# Reading a nanobody interface on an ABM domain-containing protein

The nanobody covers a patch of strands, helices and loops on its target, an ABM domain-containing protein from Pseudomonadota. This surface mixes aromatic and aliphatic side chains with a proline-rich stretch and several arginines.

Target sequence: MARVTIVRYTTKPERADENEALSRAVFSELHEKKPAGIAYGLFKEPDGVSFVHVFVNLAEDSSDAVTELPTFKAFEKSIRERCSTPPTPTRLRADLIDSYGLQ

Starting nanobody sequence: QVQLQESGGGLVQPGGSLRLSCAASGFTVYYEEMYWVRQAPEKGLEWVSTIIPGGGATYYADSVKGRFTVSRDNAKNTLYLQMNSLKPEDAAQYYCAKPKSLLSPPDDIYRGQGTQVTVSS

Backbone model:
């Protein structure tokens, strides 16, 4: 089954730029390493402080190419402190029926 | 380093009650999504309960809804499971758990060694 994680949160206004910078470092490392079997999008809502992560991992094992990245550990280390309320992820295991744009 | 230590299990008769405790270190329970899961002999892990970060909502498996209550004491960094009206099918090793990361799937968790609950007449 695929692993699907959706994370929504709102940062403190003064921490939004930091959150975005840490996120861009994660995606820079992902573009360099190009791990297979994942799709990952990060969106900032029009309010400039609310963020949505959409993550899909098609790998069958428990390993996760993203969460072990040094940049992701740095992003994750202080995320709860950056937020007005803690993030509450939706975490799923589900069979992929079909996709468009997903490798 | 994340550590979780469950306690409070034991032998109880059907209809009895137990309160499980989970002492946590290496993170702050208040800020984490926390779970109770259980495992009967030769079975897989079964999700029992979730408490949302920040003193948020609680959720329960249908099999325990109305009988079990998850809670926490932030000053002690401790998670609790109050189990009432225990049935033989509740007998299992009980674990408290948290997700390993923000992006982890639901079964990629840190958990302790567990505490045994036995229900028999």
């Amino acid at each position: 089954m695929a692993r699907v994680t959706i994370v929504r949160y709102t940062t403190k206004p003064e921490r939004a730029d930091e959150n975005e910078a840490l996120s861009r470092a994660v995606f820079s490392e992902l573009h360099e390493k190009k791990p297979a079997g994942i799709a990952y999008g990060l969106f900032k809502e029009p309010d400039g402080v609310s963020f949505v992560h959409v993550f899909v991992n098609l790998a069958e094992d428990s390993s996760d190419a993203v969460t072990e990245l040094p940049t992701f550990k740095a992003f994750e280390k202080s995320i709860r402190e950056r937020c007005s309320t803690p993030p509450t992820p939706t975490r799923l295991r589900a069979d992929l029926i079909d996709s468009y744009g997903l490798q | 380093q994340v550590q979780l230590q469950e306690s409070g299990g034991g032998l109880v008769q059907p209809g009895g009650s137990l309160r499980l405790s989970c002492a946590a270190s290496g993170f702050t329970v208040y800020y984490e999504e926390m779970y109770w899961v259980r495992q009967a002999p030769e079975k897989g892990l079964e999700w029992v309960s979730t408490i949302i970060p920040g003193g948020g909502a609680t959720y329960y498996a249908d099999s325990v809804k109305g009988r079990f209550t998850v809670s926490r004491d932030n000053a002690k960094n401790t998670l609790y499971l109050q189990m009432n009206s225990l049935k033989p099918e509740d007998a299992a090793q009980y674990y408290c758990a948290k997700p390993k990361s923000l992006l982890s799937p639901p079964d990629d968790i840190y958990r302790g060694q567990g505490t045994q609950v036995t229900v028999s007449s």

All structures and binding outcomes here come from computation, not measurement. Residues are numbered sequentially along each chain, without an antibody numbering scheme. Each variant mutates the current lead, the best nanobody so far, and is compared with it.

1. Problem: Binder E33 forms a salt bridge with target R91, while binder S101 rests on target T67 and makes a backbone hydrogen bond to R91. True or false: E to F at position 33 with S to M at position 101 would cost some binding. Solution: True, predicted binding falls sharply, and no reliable pose emerges. Losing the charge pair is a plausible cause, though methionine's bulk may also matter.

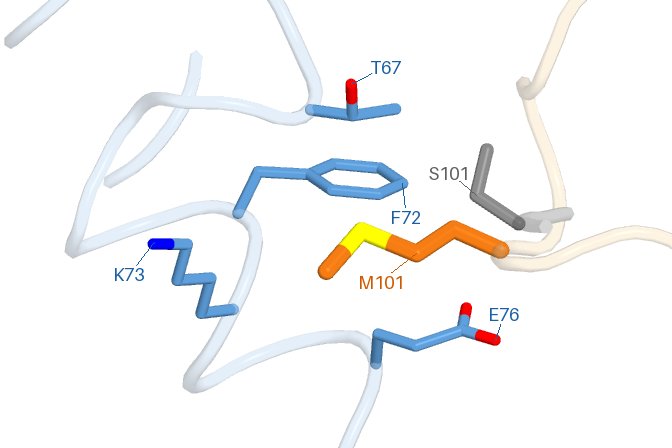
S to M at position 101 near target T67, F72 and E76, with the old side chain gray, the new one orange and target residues blue. Each close-up shows one of several predicted models, with close polar atoms joined by dashes; the description keeps to bonds found in a majority of the models.

2. Problem: Binder L102 touches target V7 and P87, and binder P106 lies against target R91 and L92. Claim: with L to M at position 102 and P to W at position 106, the variant and the current lead bind about equally. True or false? Solution: False; the variant is predicted to bind worse. Its placement is uncertain, so contacts cannot tell us which mutation is responsible.

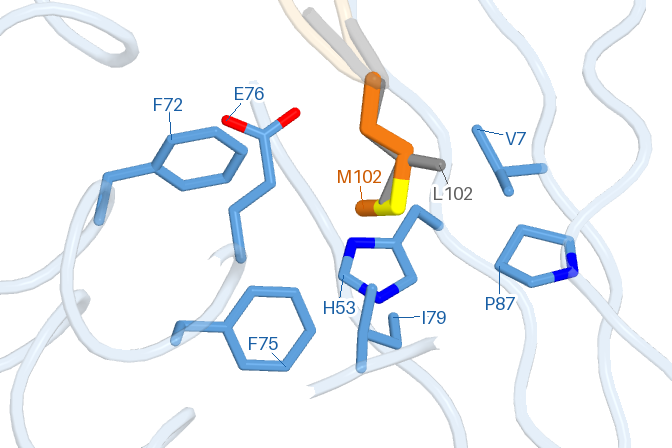
L to M at position 102 among target V7, F72, I79 and P87.

3. Problem: Binder S104 makes a backbone hydrogen bond to target R91. Which direction does binding move with S to E at position 104? Solution: Downward, by prediction, with no dependable pose. Glutamate could make the same backbone bond, so its length or charge is the likely trouble, perhaps because target D64 is nearby.

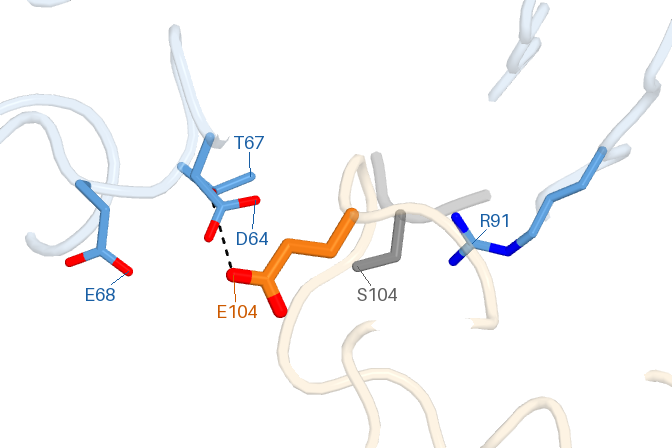
S to E at position 104 near target D64, T67, E68 and R91.

4. Problem: Binder Y31 makes a backbone hydrogen bond to target R80, and binder I52 leans on target T88. True or false: Y to W at position 31 with I to K at position 52 would weaken binding. Solution: False; the variant gains predicted binding and becomes the current lead. W31 spreads across target R80, C83, T85, P86 and P87, K52 hydrogen-bonds to the backbone of target P89, and binder Y30 now reaches target P86. A broad ring suits prolines, and lysine can donate to a backbone carbonyl, so either mutation may help.

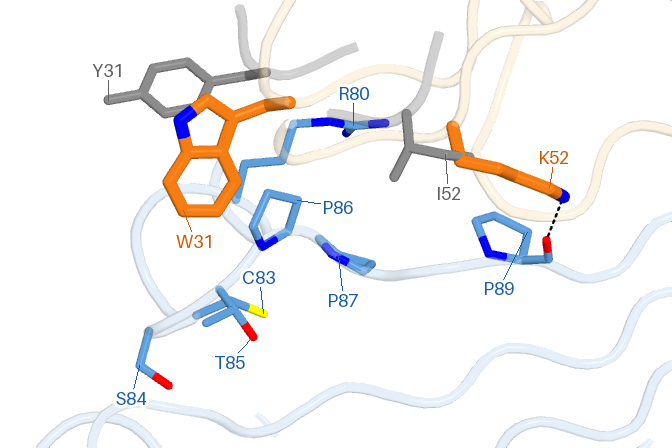
Y to W at position 31 and I to K at position 52, with target R80, C83 through P87, and P89.

5. Problem: Binder S101 sits against target T67. Claim: S to N at position 101 leaves binding about equal to the current lead's. True or false? Solution: True, the predictions are about equal, and serine stays. Asparagine keeps the backbone bond to target R91, hydrogen-bonds to target T67 and touches target F72. It appears to fit, but the extra contacts bring no clear benefit.

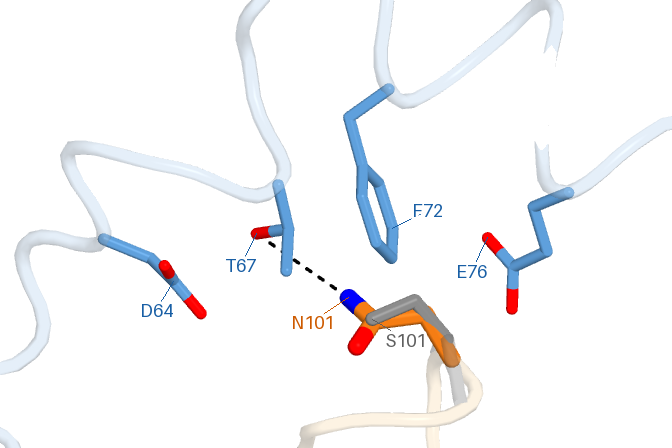
S to N at position 101 beside target D64, T67, F72 and E76.

6. Problem: Binder W31 covers target R80 and the loop around P86, while binder P105 touches target R3. Which way does binding move with W to Y at position 31 and P to S at position 105? Solution: Nowhere; predicted binding stays about flat, and the current lead stands. Tyrosine reaches only target R80 and P86, while serine keeps R3, meets target S62 and hydrogen-bonds to target R93. A loss and a gain may be cancelling.

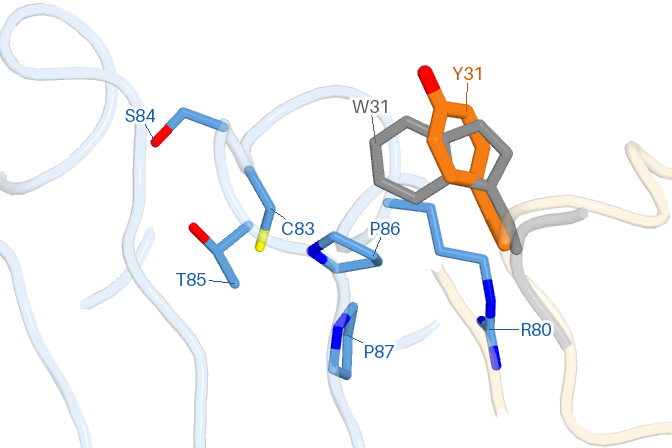
W to Y at position 31 beside target R80 and C83 through P87.

7. Problem: Binder L102 contacts target V7 and P87, and binder L103 nestles among target Y40, F55 and F72. True or false: L to G at position 102 with L to D at position 103 would cost binding. Solution: True, the computed loss is large, and no trustworthy pose remains. Glycine removes a hydrophobic side chain and aspartate brings charge to an aromatic pocket, both probably costly.

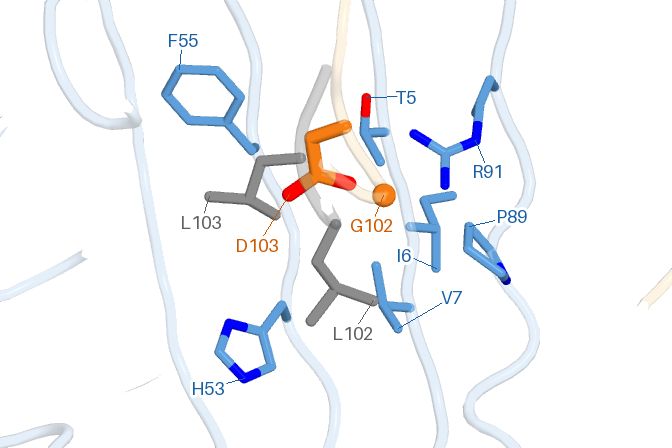
L to G at position 102 and L to D at position 103, laid onto the earlier design's pose near target T5, V7, F55 and R91.

8. Problem: Binder W31 lies along the target's P86 loop, while binder G54 only grazes P86. Claim: W to Y at position 31 with G to I at position 54 matches the current lead. True or false? Solution: False; modelled binding is worse. Both new residues touch P86, but binder Y30 and P53 lose it, and binder K52 loses its bond to target P89. The smaller ring, crowding by isoleucine, or both could be responsible.

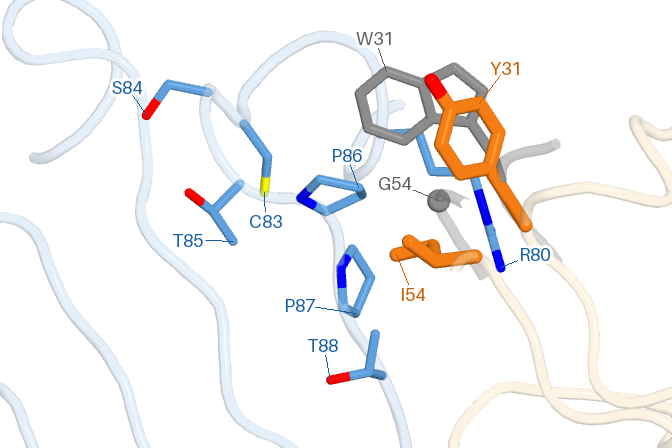
W to Y at position 31 and G to I at position 54, with target R80, P86, P87 and T88.

9. Problem: Binder G54 skims target P86, and binder S104 has a backbone bond to target R91. Where does binding go with G to T at position 54 and S to W at position 104? Solution: Steeply downward in the prediction, with no settled pose. Both mutations enlarge small residues, which suggests crowding without showing where.

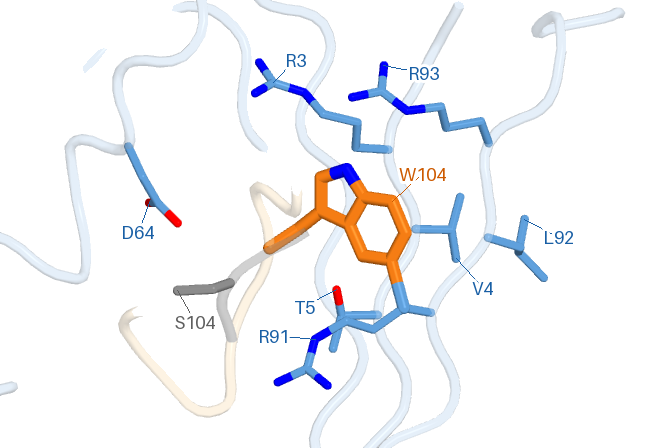
S to W at position 104 near target R3, T5, D64 and R91.

10. Problem: Binder L103 occupies the target's aromatic pocket, and binder D107 forms a salt bridge with target R93. True or false: L to D at position 103 with D to W at position 107 would sacrifice binding. Solution: True, predicted binding is far worse, and the nanobody cannot be placed with confidence. Burying a charge and removing a salt bridge are both reasonable suspects.

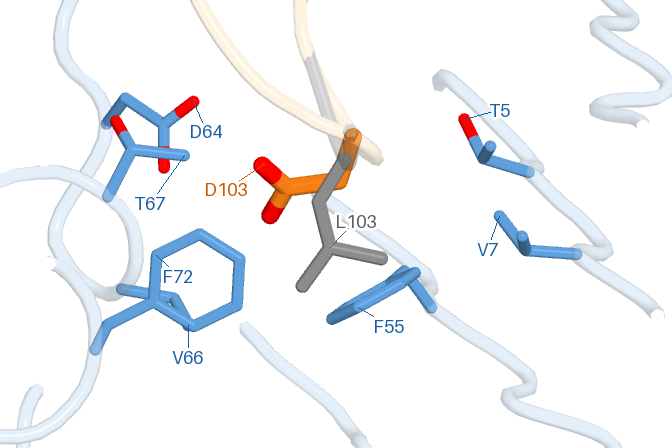
L to D at position 103 among target V7, F55, V66 and F72.

11. Problem: Binder W31 spans target R80, C83, T85, P86 and P87. Claim: the variant with W to I at position 31 binds about as well as the current lead. True or false? Solution: False; it is expected to bind worse. Isoleucine retains only R80, and binder Y30 and P53 lose target P86. This lone mutation suggests that tryptophan's broad, flat surface matters more than hydrophobicity alone.

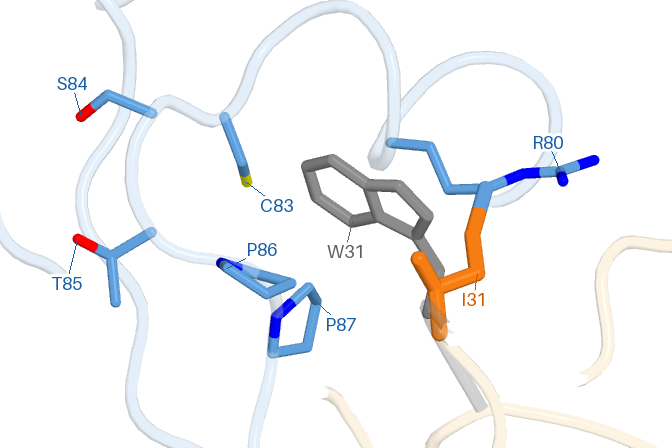
W to I at position 31 beside target R80 and C83 through P87.

12. Problem: Binder E33 and S104 both engage target R91, by salt bridge and backbone hydrogen bond respectively. Which direction does binding take with E to R at position 33 and S to T at position 104? Solution: Far downward, as computed, leaving the pose uncertain. Arginine probably repels R91, though threonine's branch could also disturb the binder's loop.

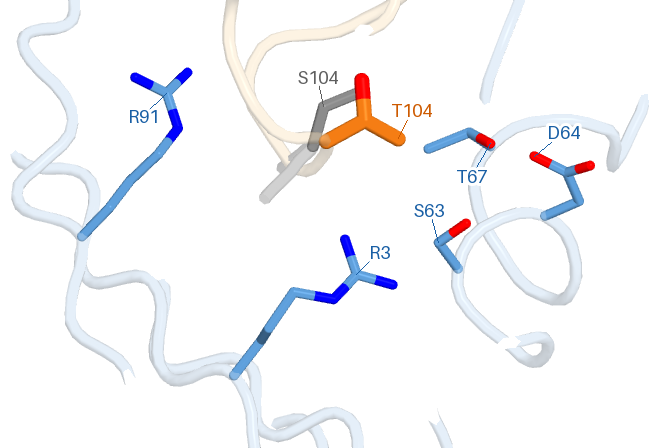
S to T at position 104 near target R3, D64, T67 and R91.

13. Problem: Binder L102 touches target V7 and P87, with backbone bonds to target E76 and R91. True or false: L to I at position 102 would cost some binding. Solution: False; predicted binding is roughly retained, and the current lead stays. Isoleucine preserves those contacts and also presses against target E76 and I79, so this site seems to accept either branched hydrophobic residue.

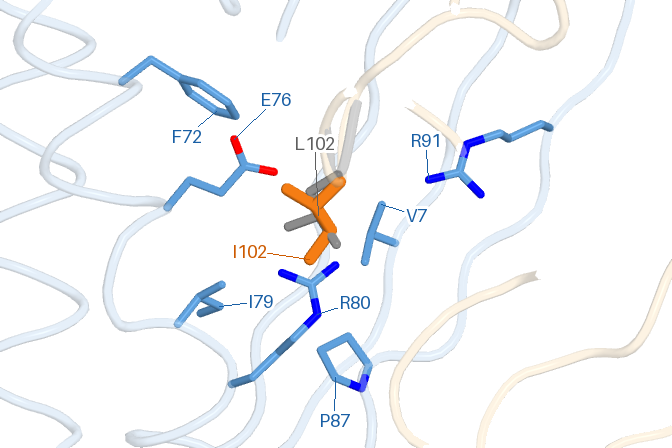
L to I at position 102 among target V7, E76, I79 and P87.

14. Problem: Binder Y30 rests on target P86, and binder Y35 just brushes target R91. Claim: Y to F at position 30 with Y to R at position 35 leaves binding about the same. True or false? Solution: False; the prediction is weaker binding. F30 still meets P86, but R35 puts a positive charge close to R91. Repulsion is the likelier explanation, although neither mutation is tested alone.

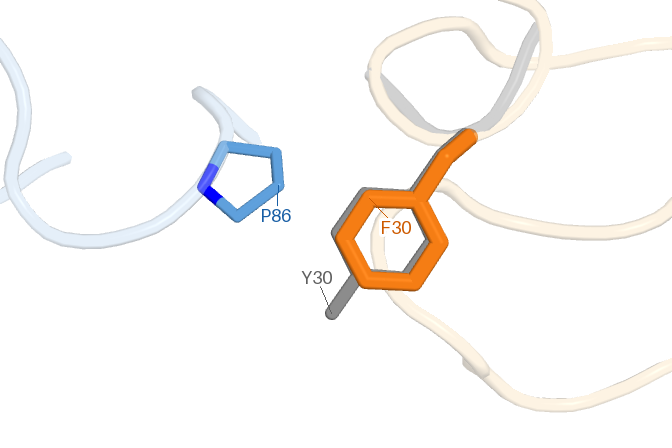
Y to F at position 30 beside target P86.

15. Problem: Binder P105 lies against target R3. Which way does binding move with P to M at position 105? Solution: Computed binding stays about level, so the mutation is not kept. Methionine holds R3 and adds target R91, L92 and R93. There seems to be room here, but little reward for filling it.

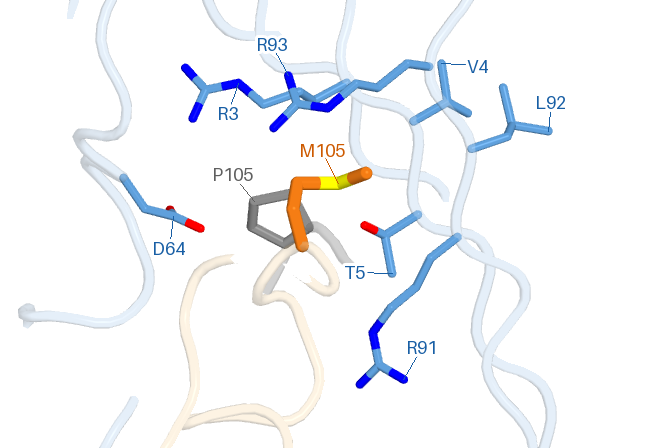
P to M at position 105 near target R3, R91, L92 and R93.

16. Problem: Binder S101 touches target T67, and binder L103 contacts target Y40, F55 and F72. True or false: S to R at position 101 with L to R at position 103 would reduce binding. Solution: True, by a large predicted margin, with no credible pose. The aromatic pocket probably disfavors either charge, though every variant at position 103 carries a second mutation.

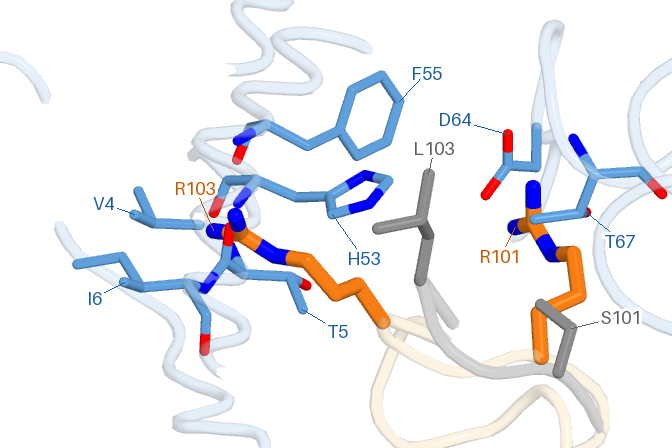
S to R at position 101 and L to R at position 103, laid onto the earlier design's pose near target T5, F55, D64 and T67.

17. Problem: Binder P106 leans on target R91. Claim: with P to D at position 106, the variant and the current lead bind about equally. True or false? Solution: False; the variant is predicted to bind better and becomes the current lead. D106 forms a salt bridge with target R93, and binder D107 gains one with target R3. Added negative charge likely complements this arginine-rich patch.

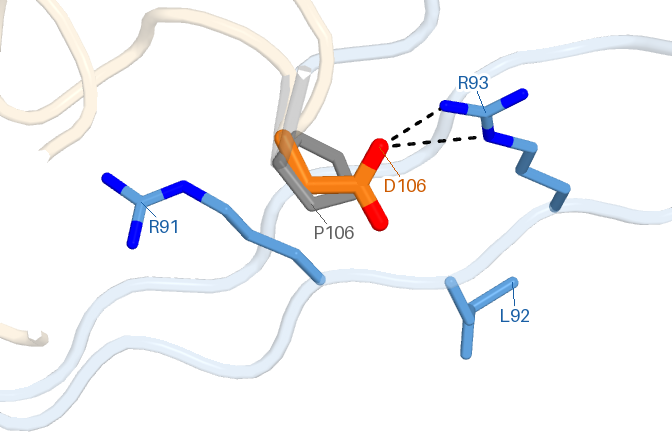
P to D at position 106 beside target R91, L92 and R93.

18. Problem: Binder G55 has no consistent contact with the target, and binder P105 touches target R3. Where does binding go with G to S at position 55 and P to S at position 105? Solution: Upward in the prediction, and both mutations carry forward. S55 still lacks a steady partner, while S105 keeps R3, touches target S62 and hydrogen-bonds to target R93. Binder S101 gains a hydrogen bond to target E76, though binder D107 loses its bridge to R3. The contacts point toward position 105, but an indirect effect from position 55 remains possible.

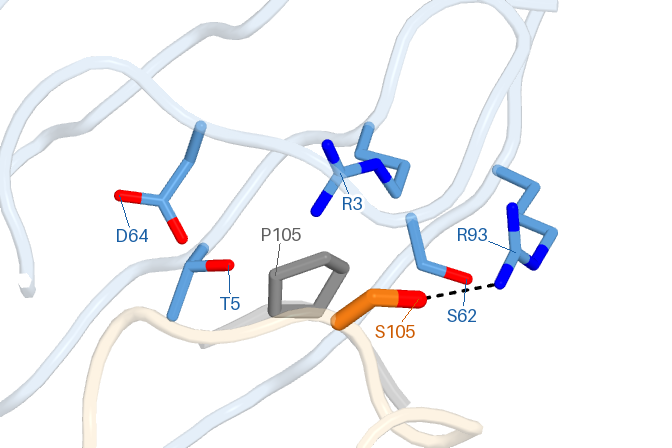
P to S at position 105 near target R3, S62, D64 and R93.

19. Problem: Binder S104 holds target R91 through a backbone hydrogen bond. True or false: S to G at position 104 would cost some binding. Solution: False; modelled binding is about the same, and serine stays. Glycine keeps the bond, suggesting that the backbone does the main work here.

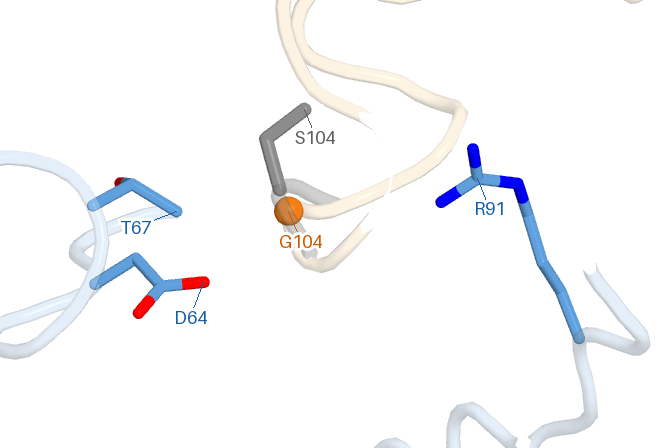
S to G at position 104 near target D64, T67 and R91.

The best design overall is variant 18, predicted to bind far better than the start and with a confidently modelled interface. It carries Y to W at position 31, I to K at position 52, G to S at position 55, P to S at position 105 and P to D at position 106.

Final nanobody sequence: QVQLQESGGGLVQPGGSLRLSCAASGFTVYWEEMYWVRQAPEKGLEWVSTIKPGSGATYYADSVKGRFTVSRDNAKNTLYLQMNSLKPEDAAQYYCAKPKSLLSSDDDIYRGQGTQVTVSS

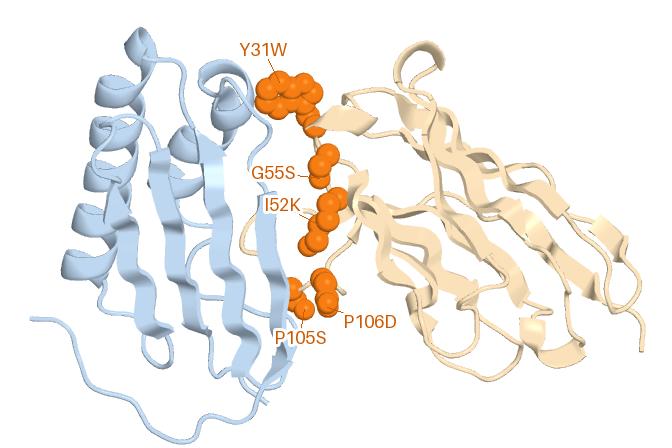
The whole final complex, with the target pale blue, the binder pale orange and side chains that differ from the start as orange spheres.

What does this target want from a binder? The predictions favor a hydrophobic center in the CDR3 loop: leucine or isoleucine at position 102 against target V7 and P87, and leucine at 103 among target Y40, F55 and F72. On either side, compact residues keep backbone bonds to target R91: serine or asparagine at 101, and serine or glycine at 104. In CDR1, tryptophan at 31 is favored for covering target R80 and the P86 loop.

Around these, the favored designs offer polar partners: glutamate at 33 for target R91, lysine at 52 for the backbone of target P89, and serine at 105 with aspartates at 106 and 107 for target R93. The predictions argue against isoleucine at 31 and glutamate at 104. On the less direct evidence of paired mutations, they also discourage charge at 103, bulk at 54 or 104, and positive side chains at 33 or 35 facing target R91.